The target is a ferritin/DPS domain-containing protein from Blastopirellula: MTSSPAALLLNQLAALHRTSLPSYLSYTRPWAAEGDDDAVEMLRQIAVDHAYVVDKVMTLLEADGLESHLGNFPMEYTSLHDLSIEYLVQRTMQYQEGFIVRLENLIDALPDEAVPREIAEEAWGLAKGHLKNLQDAAADLAAS

The starting design is a minibinder of 81 residues: PKDLWELLEKLTQEQLEEVKKIVEEYFEKKPELQPYMPPGELPTAKEFIFYGINVLIIFGDEPEDKEFVEKILKLIKKYAQ

Predicted structure:
Amino acid sequence: MTSSPAALLLNQLAALHRTSLPSYLSYTRPWAAEGDDDAVEMLRQIAVDHAYVVDKVMTLLEADGLESHLGNFPMEYTSLHDLSIEYLVQRTMQYQEGFIVRLENLIDALPDEAVPREIAEEAWGLAKGHLKNLQDAAADLAAS
Amino acid sequence: PKDLWELLEKLTQEQLEEVKKIVEEYFEKKPELQPYMPPGELPTAKEFIFYGINVLIIFGDEPEDKEFVEKILKLIKKYAQ
């Protein structure tokens, strides 16, 4: 059984992923320019992985125990609608560094319960891989 | 911090309500953090305090947020003795 503090922190883990920049970009920018743009597909995959983490948390917590309002996107994201993919990759890479620090703070606060910690550590592992993918995409775009 | 829930377990209901009020008043000055708070009331003052302090730790970007966290944790530790 998930303890009350663990359940609250897992809700915050879900909120962190649900309100993220990659999730916002996926929601507001149709991936209409798919096909040859590997950077767009990479950004879409980050959003898919964020949704996966949200679903995993919500499945565990049976959302009815806490209100499932996971927050809203920051209003500052609305200024991103006219920007190039190269800029968005750079901006997302900068965002991702802070996202990982927030994950580490959350993991640090979790009680010693195996399942909550495993979910949070999986999210951390995904986030580290996403940062590497962002770095690679940024380098590729700069070379072209 | 890892022991925050355990510290809160040691406070009286009156102390919990006092700390809850202080946290609520701080968040009234922080509209950018309100989206990360739950939309309804959490069942207990203890849950609200725990959730709110962790919102500040995870999502708070300003030096004043860290200062507030330090102050409120000090008060909680004092009451938990």

The site is mostly helical, mixing the target's hydrophobic P5, L8, L9, L16 and L106 with its polar S4, N11, Q12 and R102. The binder's third helix lies against it, presenting E47, F50, Y51, N54, I58 and F59. Around that helix, binder W5, P35 and P39 add packing, while K2 and D61 form salt bridges with target D112 and R102, respectively.

Each candidate is built on and compared with the reference, the best design so far. All structures and binding effects here are computed estimates that experiments would have to confirm.

Compared with the starting reference, the binder carrying E47Q and F50I shows a large loss of predicted affinity. In the reference, E47 hydrogen-bonds to target S4 and leans on L8, while F50 covers target P5, L8 and L9. The candidate cannot be placed reliably, so there are no new contacts to read. Isoleucine may be too small to replace the ring, but the two changes cannot be separated.

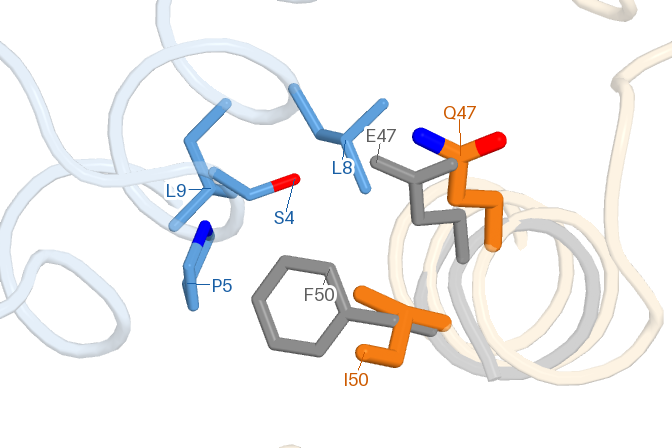
F50I and E47Q beside target S4, P5, L8 and L9, with old side chains gray, new ones orange and target residues blue. In every panel, a dashed line is a polar contact in that particular model; the text counts only contacts that most of the models share.

K2M and E47K on the binder: predicted binding is down against the reference. Methionine gives up the salt bridge to target D112, and K47 still rests on target L8 but no longer hydrogen-bonds to S4. Either lost polar contact could contribute.

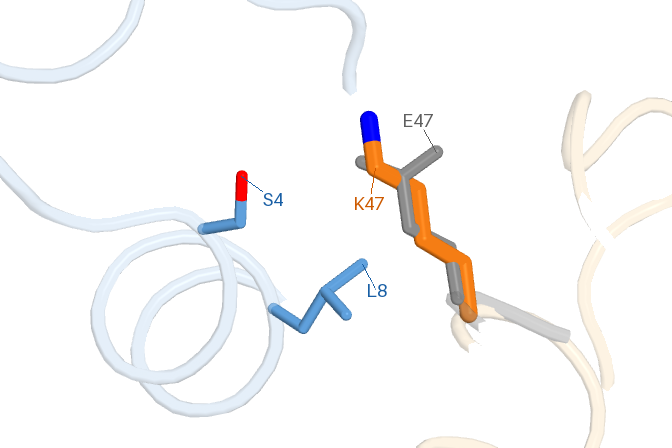
E47K beside target S4 and L8.

According to the modelling, Y51N with N54Q leaves binding about the same. N51 keeps target L8 and the backbone hydrogen bond with Q12, exchanging the ring's packing on target N11 and Q12 for another hydrogen bond to Q12. Q54 meets target L9 as asparagine did. The new bond may offset the lost packing, and the starting design remains the reference.

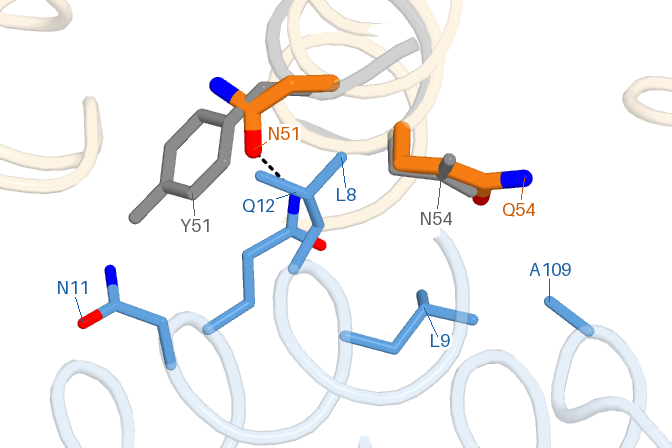
Y51N and N54Q among target L8, L9, N11, Q12 and A109.

With P38A and V55Q, the binder is predicted to rank above the reference. Valine only grazed target Q12, whereas the longer glutamine offers an amide that hydrogen-bonds to it. A38 brushes target N11, where proline had no lasting contact, and binder F59 picks up target A15. The new hydrogen bond is a plausible cause, though it is not tested alone. Notice that the gain comes despite losing K2's salt bridge. This candidate becomes the reference.

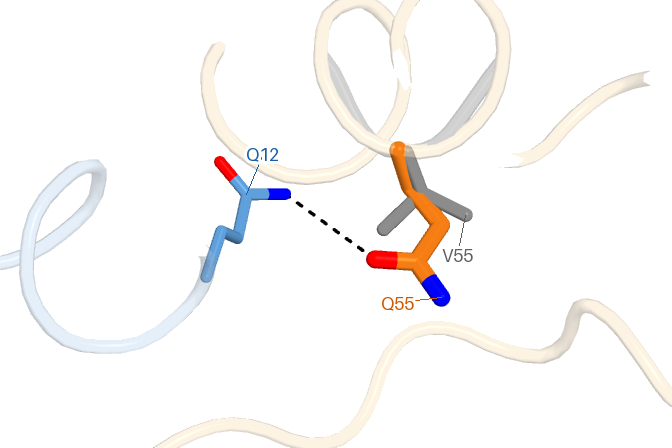
V55Q beside target Q12.

A first look at Q34P and M37R: the pair seems to help modelled binding. Position 34 stays clear of the target before and after. Methionine at 37 only skimmed target L8 and N11, but arginine lies against target L70 and hydrogen-bonds to its backbone, probably anchoring the binder's loop. Binder Y36 also gains target L8, and G60 makes a backbone hydrogen bond with target R102 as D61's salt bridge goes. Both changes join P38A and V55Q in the reference.

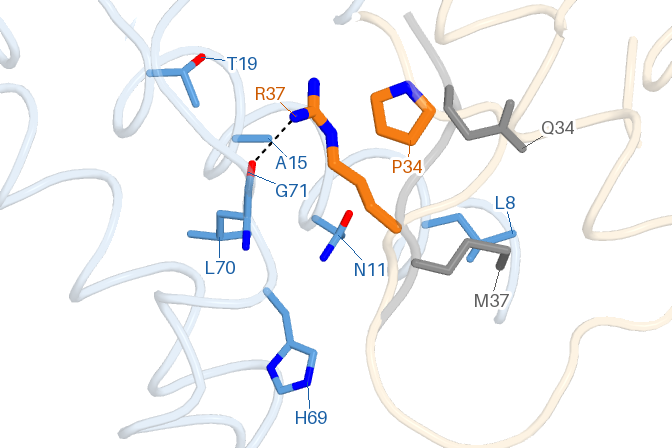
M37R and Q34P with target L8, N11, H69, L70 and G71.

Introduced into this new reference, G60I and D61T are a setback for predicted binding. I60 loses the backbone bond with target R102, while T61, like the aspartate, hardly reaches that residue. Glycine allows backbone angles that a branched residue resists, which may matter here at the helix's end.

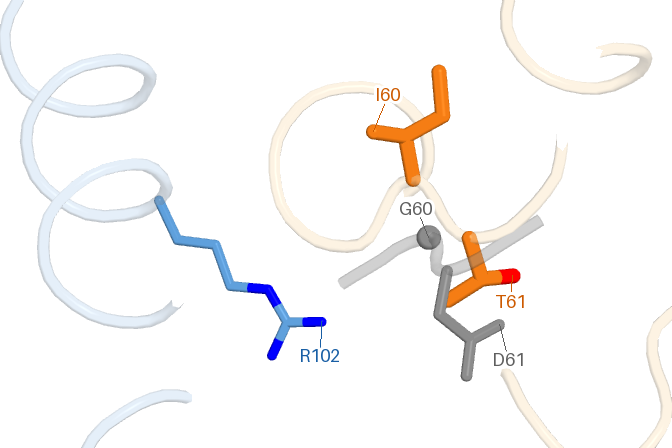
G60I and D61T beside target R102.

Relative to the reference, the binder carrying Y51F and D61S loses predicted affinity. By now Y51 hydrogen-bonds to target N11 as well as packing against it. Phenylalanine, lacking the hydroxyl, keeps target L8 and Q12 but loses N11 entirely. That suggests the hydroxyl is useful, although S61 and its neighbour G60 also let go of target R102.

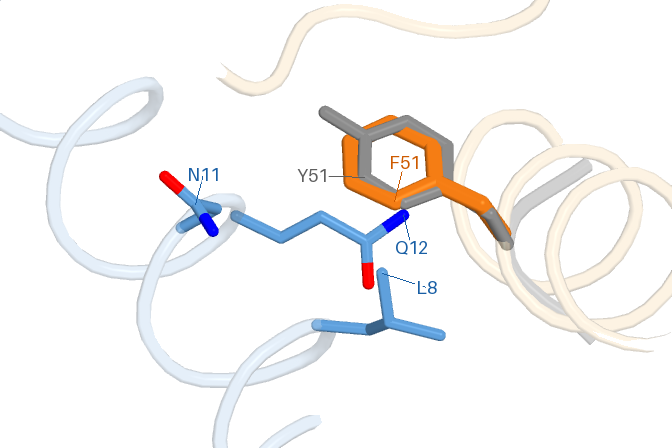
Y51F beside target L8, N11 and Q12.

R37G and Q55N on the binder: computed binding is sharply down. Glycine makes a backbone hydrogen bond with target N11 but has no side chain to reach target L70. Asparagine, one carbon shorter than glutamine, loses the hydrogen bond to target Q12. Both changes shorten a side chain that bridged to the target, so reach is a likely explanation.

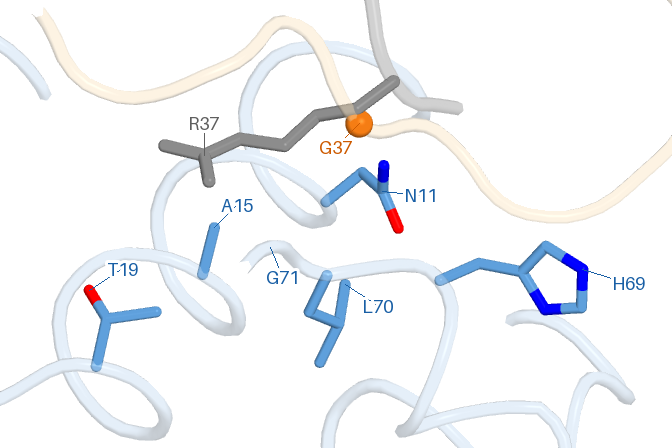
R37G with target N11, A15, H69, L70 and G71.

In the modelled complex, N54E with Q55E decreases binding. The local contacts do not explain this, since E54 still meets target L9 and E55 still hydrogen-bonds to target Q12. One possibility is the cost of drawing two negative charges out of water beside a leucine-rich surface.

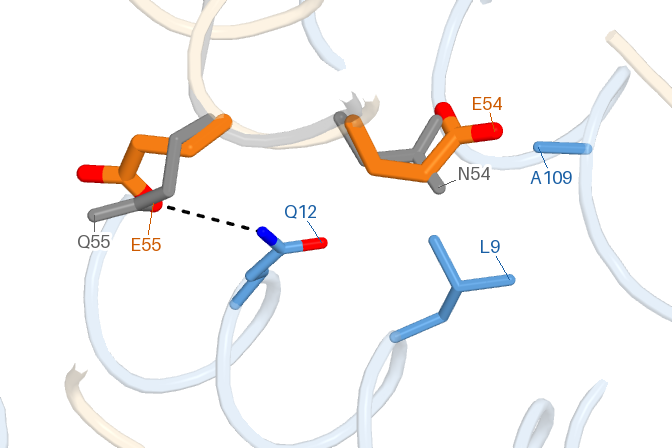
N54E and Q55E beside target L9, Q12 and A109.

With Y51Q and G60Q, the binder is expected to rank below the reference. Q51 holds target Q12 but leaves L8 and N11, and Q60 loses the backbone bond with target R102. Binder R37 also comes off target L70, suggesting that the disturbance spreads beyond the changed positions.

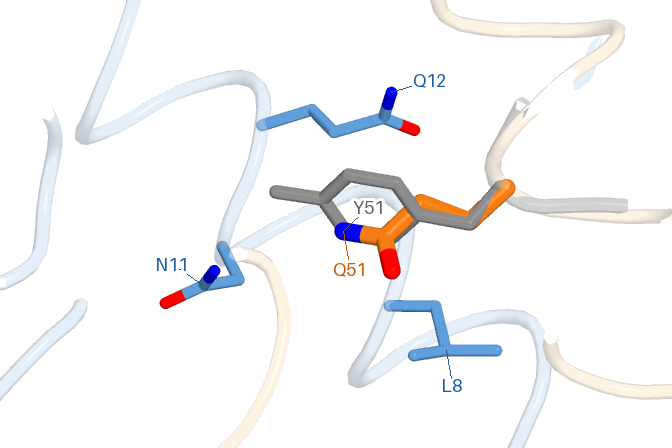
Y51Q beside target L8, N11 and Q12.

A quick reading of N54L and F59M: together they seem to hurt predicted binding badly. L54 touches the same target L9, so its extra hydrophobicity finds no new partner. M59 keeps target L16 but trades A15 for R102, and binder R37 loses target L70. A flexible methionine may fill this patch less well than a flat ring.

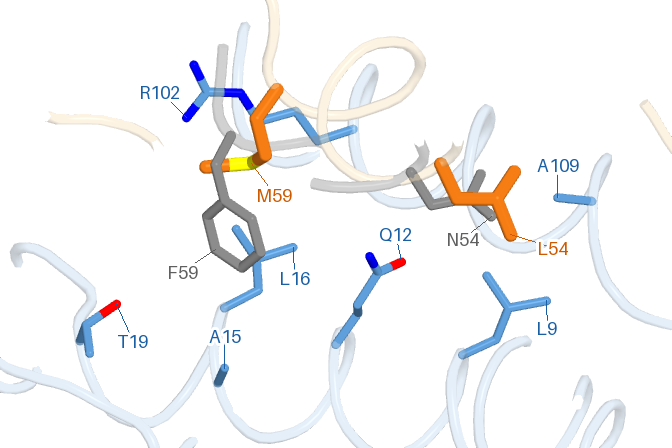
F59M and N54L with target L9, A15, L16 and R102.

Placed in the reference, K2T and Y51N are a large setback for computed binding. T2 removes a positive charge near target R117, which ought to be harmless, but N51 keeps only the backbone bond with target Q12. Recall that Y51N was tolerated alongside N54Q in the starting design, where it retained target L8 and added a bond to Q12. Neither happens here, so its effect appears to depend on the surrounding residues.

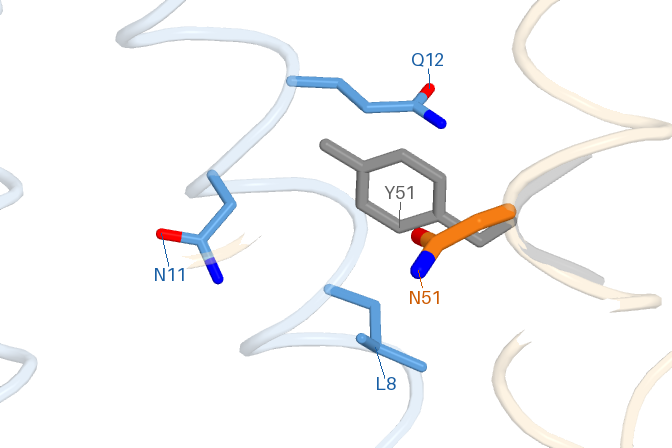
Y51N beside target L8, N11 and Q12.

Against the reference, the binder carrying R37Q and P39E shows lower predicted affinity. Q37 loses target L70 and merely brushes H69. Proline at 39 sat against target L66 and H69, while glutamate finds no stable partner. Together the changes appear to loosen the loop's hold on this side of the site.

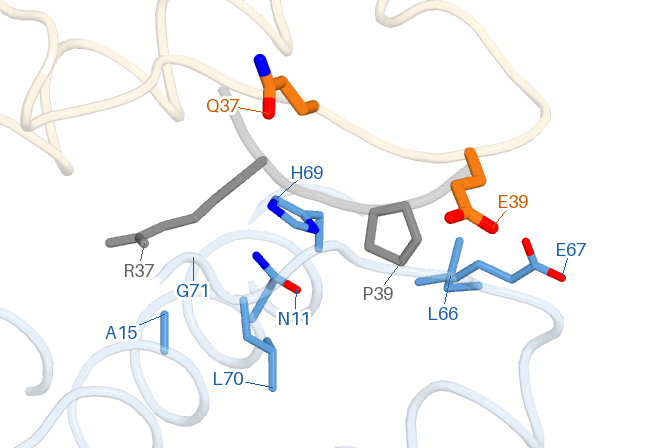
R37Q and P39E with target L66, E67, H69, L70 and G71.

Y51R and I58H on the binder: predicted binding falls far below the reference. No dependable arrangement of the complex emerges, leaving only the old contacts to reason from. Y51 covered target L8, N11 and Q12, and I58 nestled against target Q12 and L106. Charged or polar replacements probably suit those partly hydrophobic surfaces poorly.

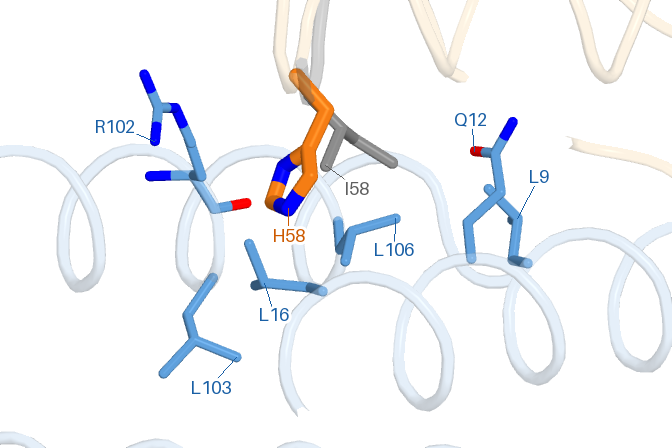
I58H with target L9, Q12, L16, R102 and L106.

According to the modelling, F50M with Q55E greatly decreases binding. M50 reaches only target P5, abandoning L8 and L9, while E55 keeps the hydrogen bond to target Q12. Lost leucine packing is the visible suspect, but both candidates containing Q55E have fallen behind, so charge may contribute.

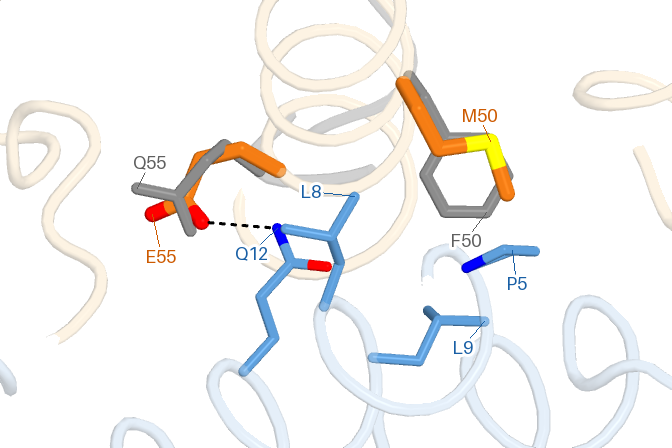
F50M and Q55E beside target P5, L8, L9 and Q12.

With E47R and F50Y, the binder is predicted to rank alongside the reference, which is kept. Tyrosine covers target P5, L8 and L9 just as phenylalanine does. R47 reverses the charge yet preserves both the packing on target L8 and the bond to S4 that lysine lost. Those contacts may matter more than the sign of the charge.

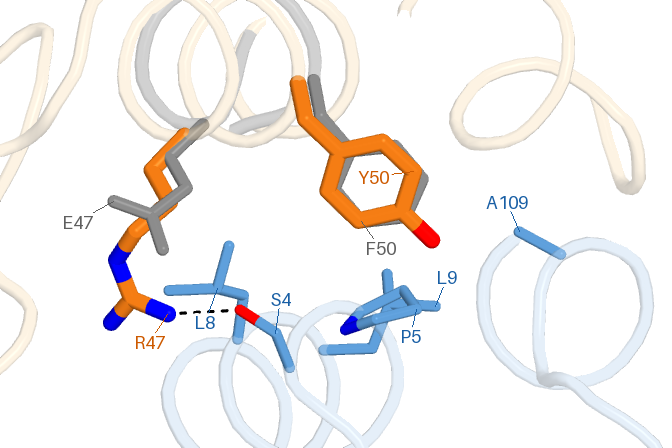
F50Y and E47R beside target S4, P5, L8, L9 and A109.

A brief look at Y36H and F50L: they seem to hurt computed binding severely. H36 drops its contact with target L8, and L50, like methionine, retains only target P5. Binder R37 and P39 also lose target L70 and L66, respectively. Hydrophobicity alone seems insufficient at 50, though the loop change may share the blame.

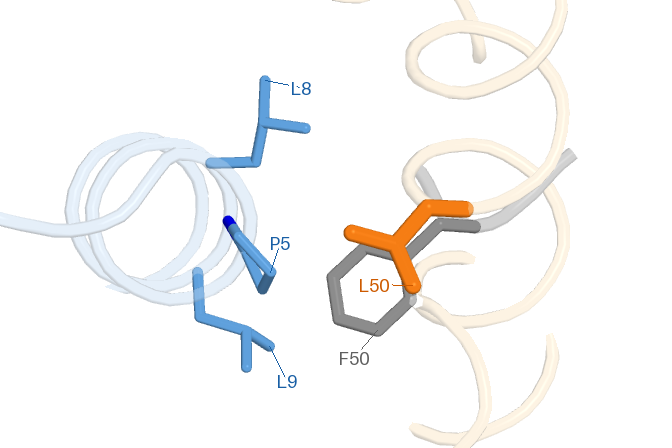
F50L beside target P5, L8 and L9.

Introduced together, F59A and G60A set predicted binding back. A59 makes a backbone hydrogen bond with target R102 as A60 loses one, but its methyl group no longer covers target A15 and L16. Further along the helix, E47 and Y51 lose their bonds to target S4 and N11, hinting at a shift in how the helix sits.

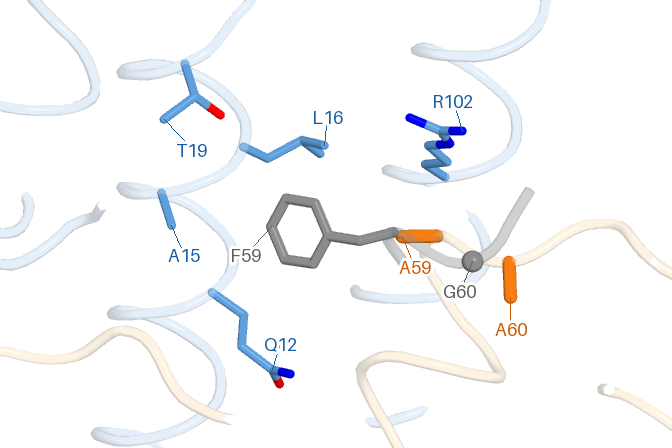
F59A and G60A with target Q12, A15, L16, T19 and R102.

Compared with the reference, the binder carrying Y51T and I57W shows a loss of modelled affinity. T51 retains only the backbone bond with target Q12. W57 keeps isoleucine's contact with target N105 and adds a backbone hydrogen bond there, while neighbouring I58 exchanges some contacts for others. These gains apparently fail to repay the losses, including the tyrosine's packing.

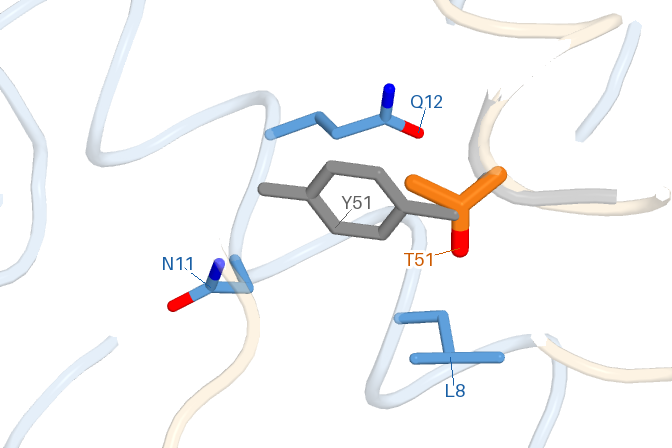
Y51T beside target L8, N11 and Q12.

The best design overall is therefore the reference carrying Q34P, M37R, P38A and V55Q. It is predicted to bind far better than the start, with a confidently modelled interface.

Its sequence is: PKDLWELLEKLTQEQLEEVKKIVEEYFEKKPELPPYRAPGELPTAKEFIFYGINQLIIFGDEPEDKEFVEKILKLIKKYAQ

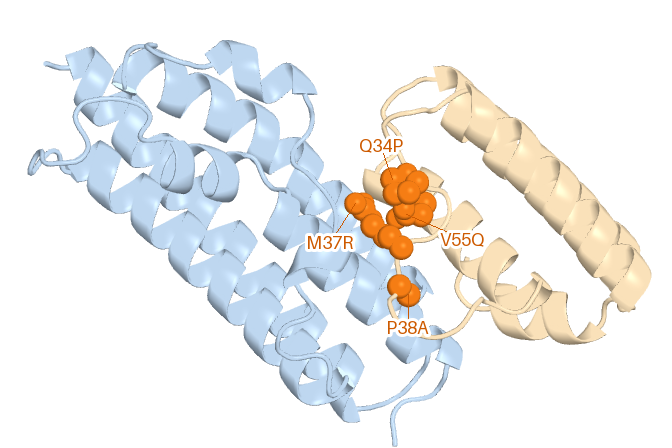
The final complex, with the target pale blue, the binder pale orange and side chains that differ from the start as orange spheres.

Because changes came in pairs, this target's preferences at single positions are inferences. The predictions favor a binder helix that lays broad side chains across the target's leucines. Position 50 suits an aromatic ring, phenylalanine or tyrosine, spanning target P5, L8 and L9. Position 51 suits tyrosine, which combines packing with a hydrogen bond to target N11. Isoleucine at 58 and phenylalanine at 59 extend the cover to target L106, A15 and L16.

Around that core, the predictions favor polar groups with enough reach: glutamine at 55 for target Q12, arginine at 37 for the backbone of target L70, and a residue at 47 that can hydrogen-bond to target S4. They also favor keeping binder Y36, P39 and G60 in the loops. They disfavor aliphatic replacements for the rings, acidic residues at 54 and 55, and shorter side chains at 37 and 55. The peripheral salt bridges of binder K2 and D61 appear dispensable, since the design with the best predicted binding has neither.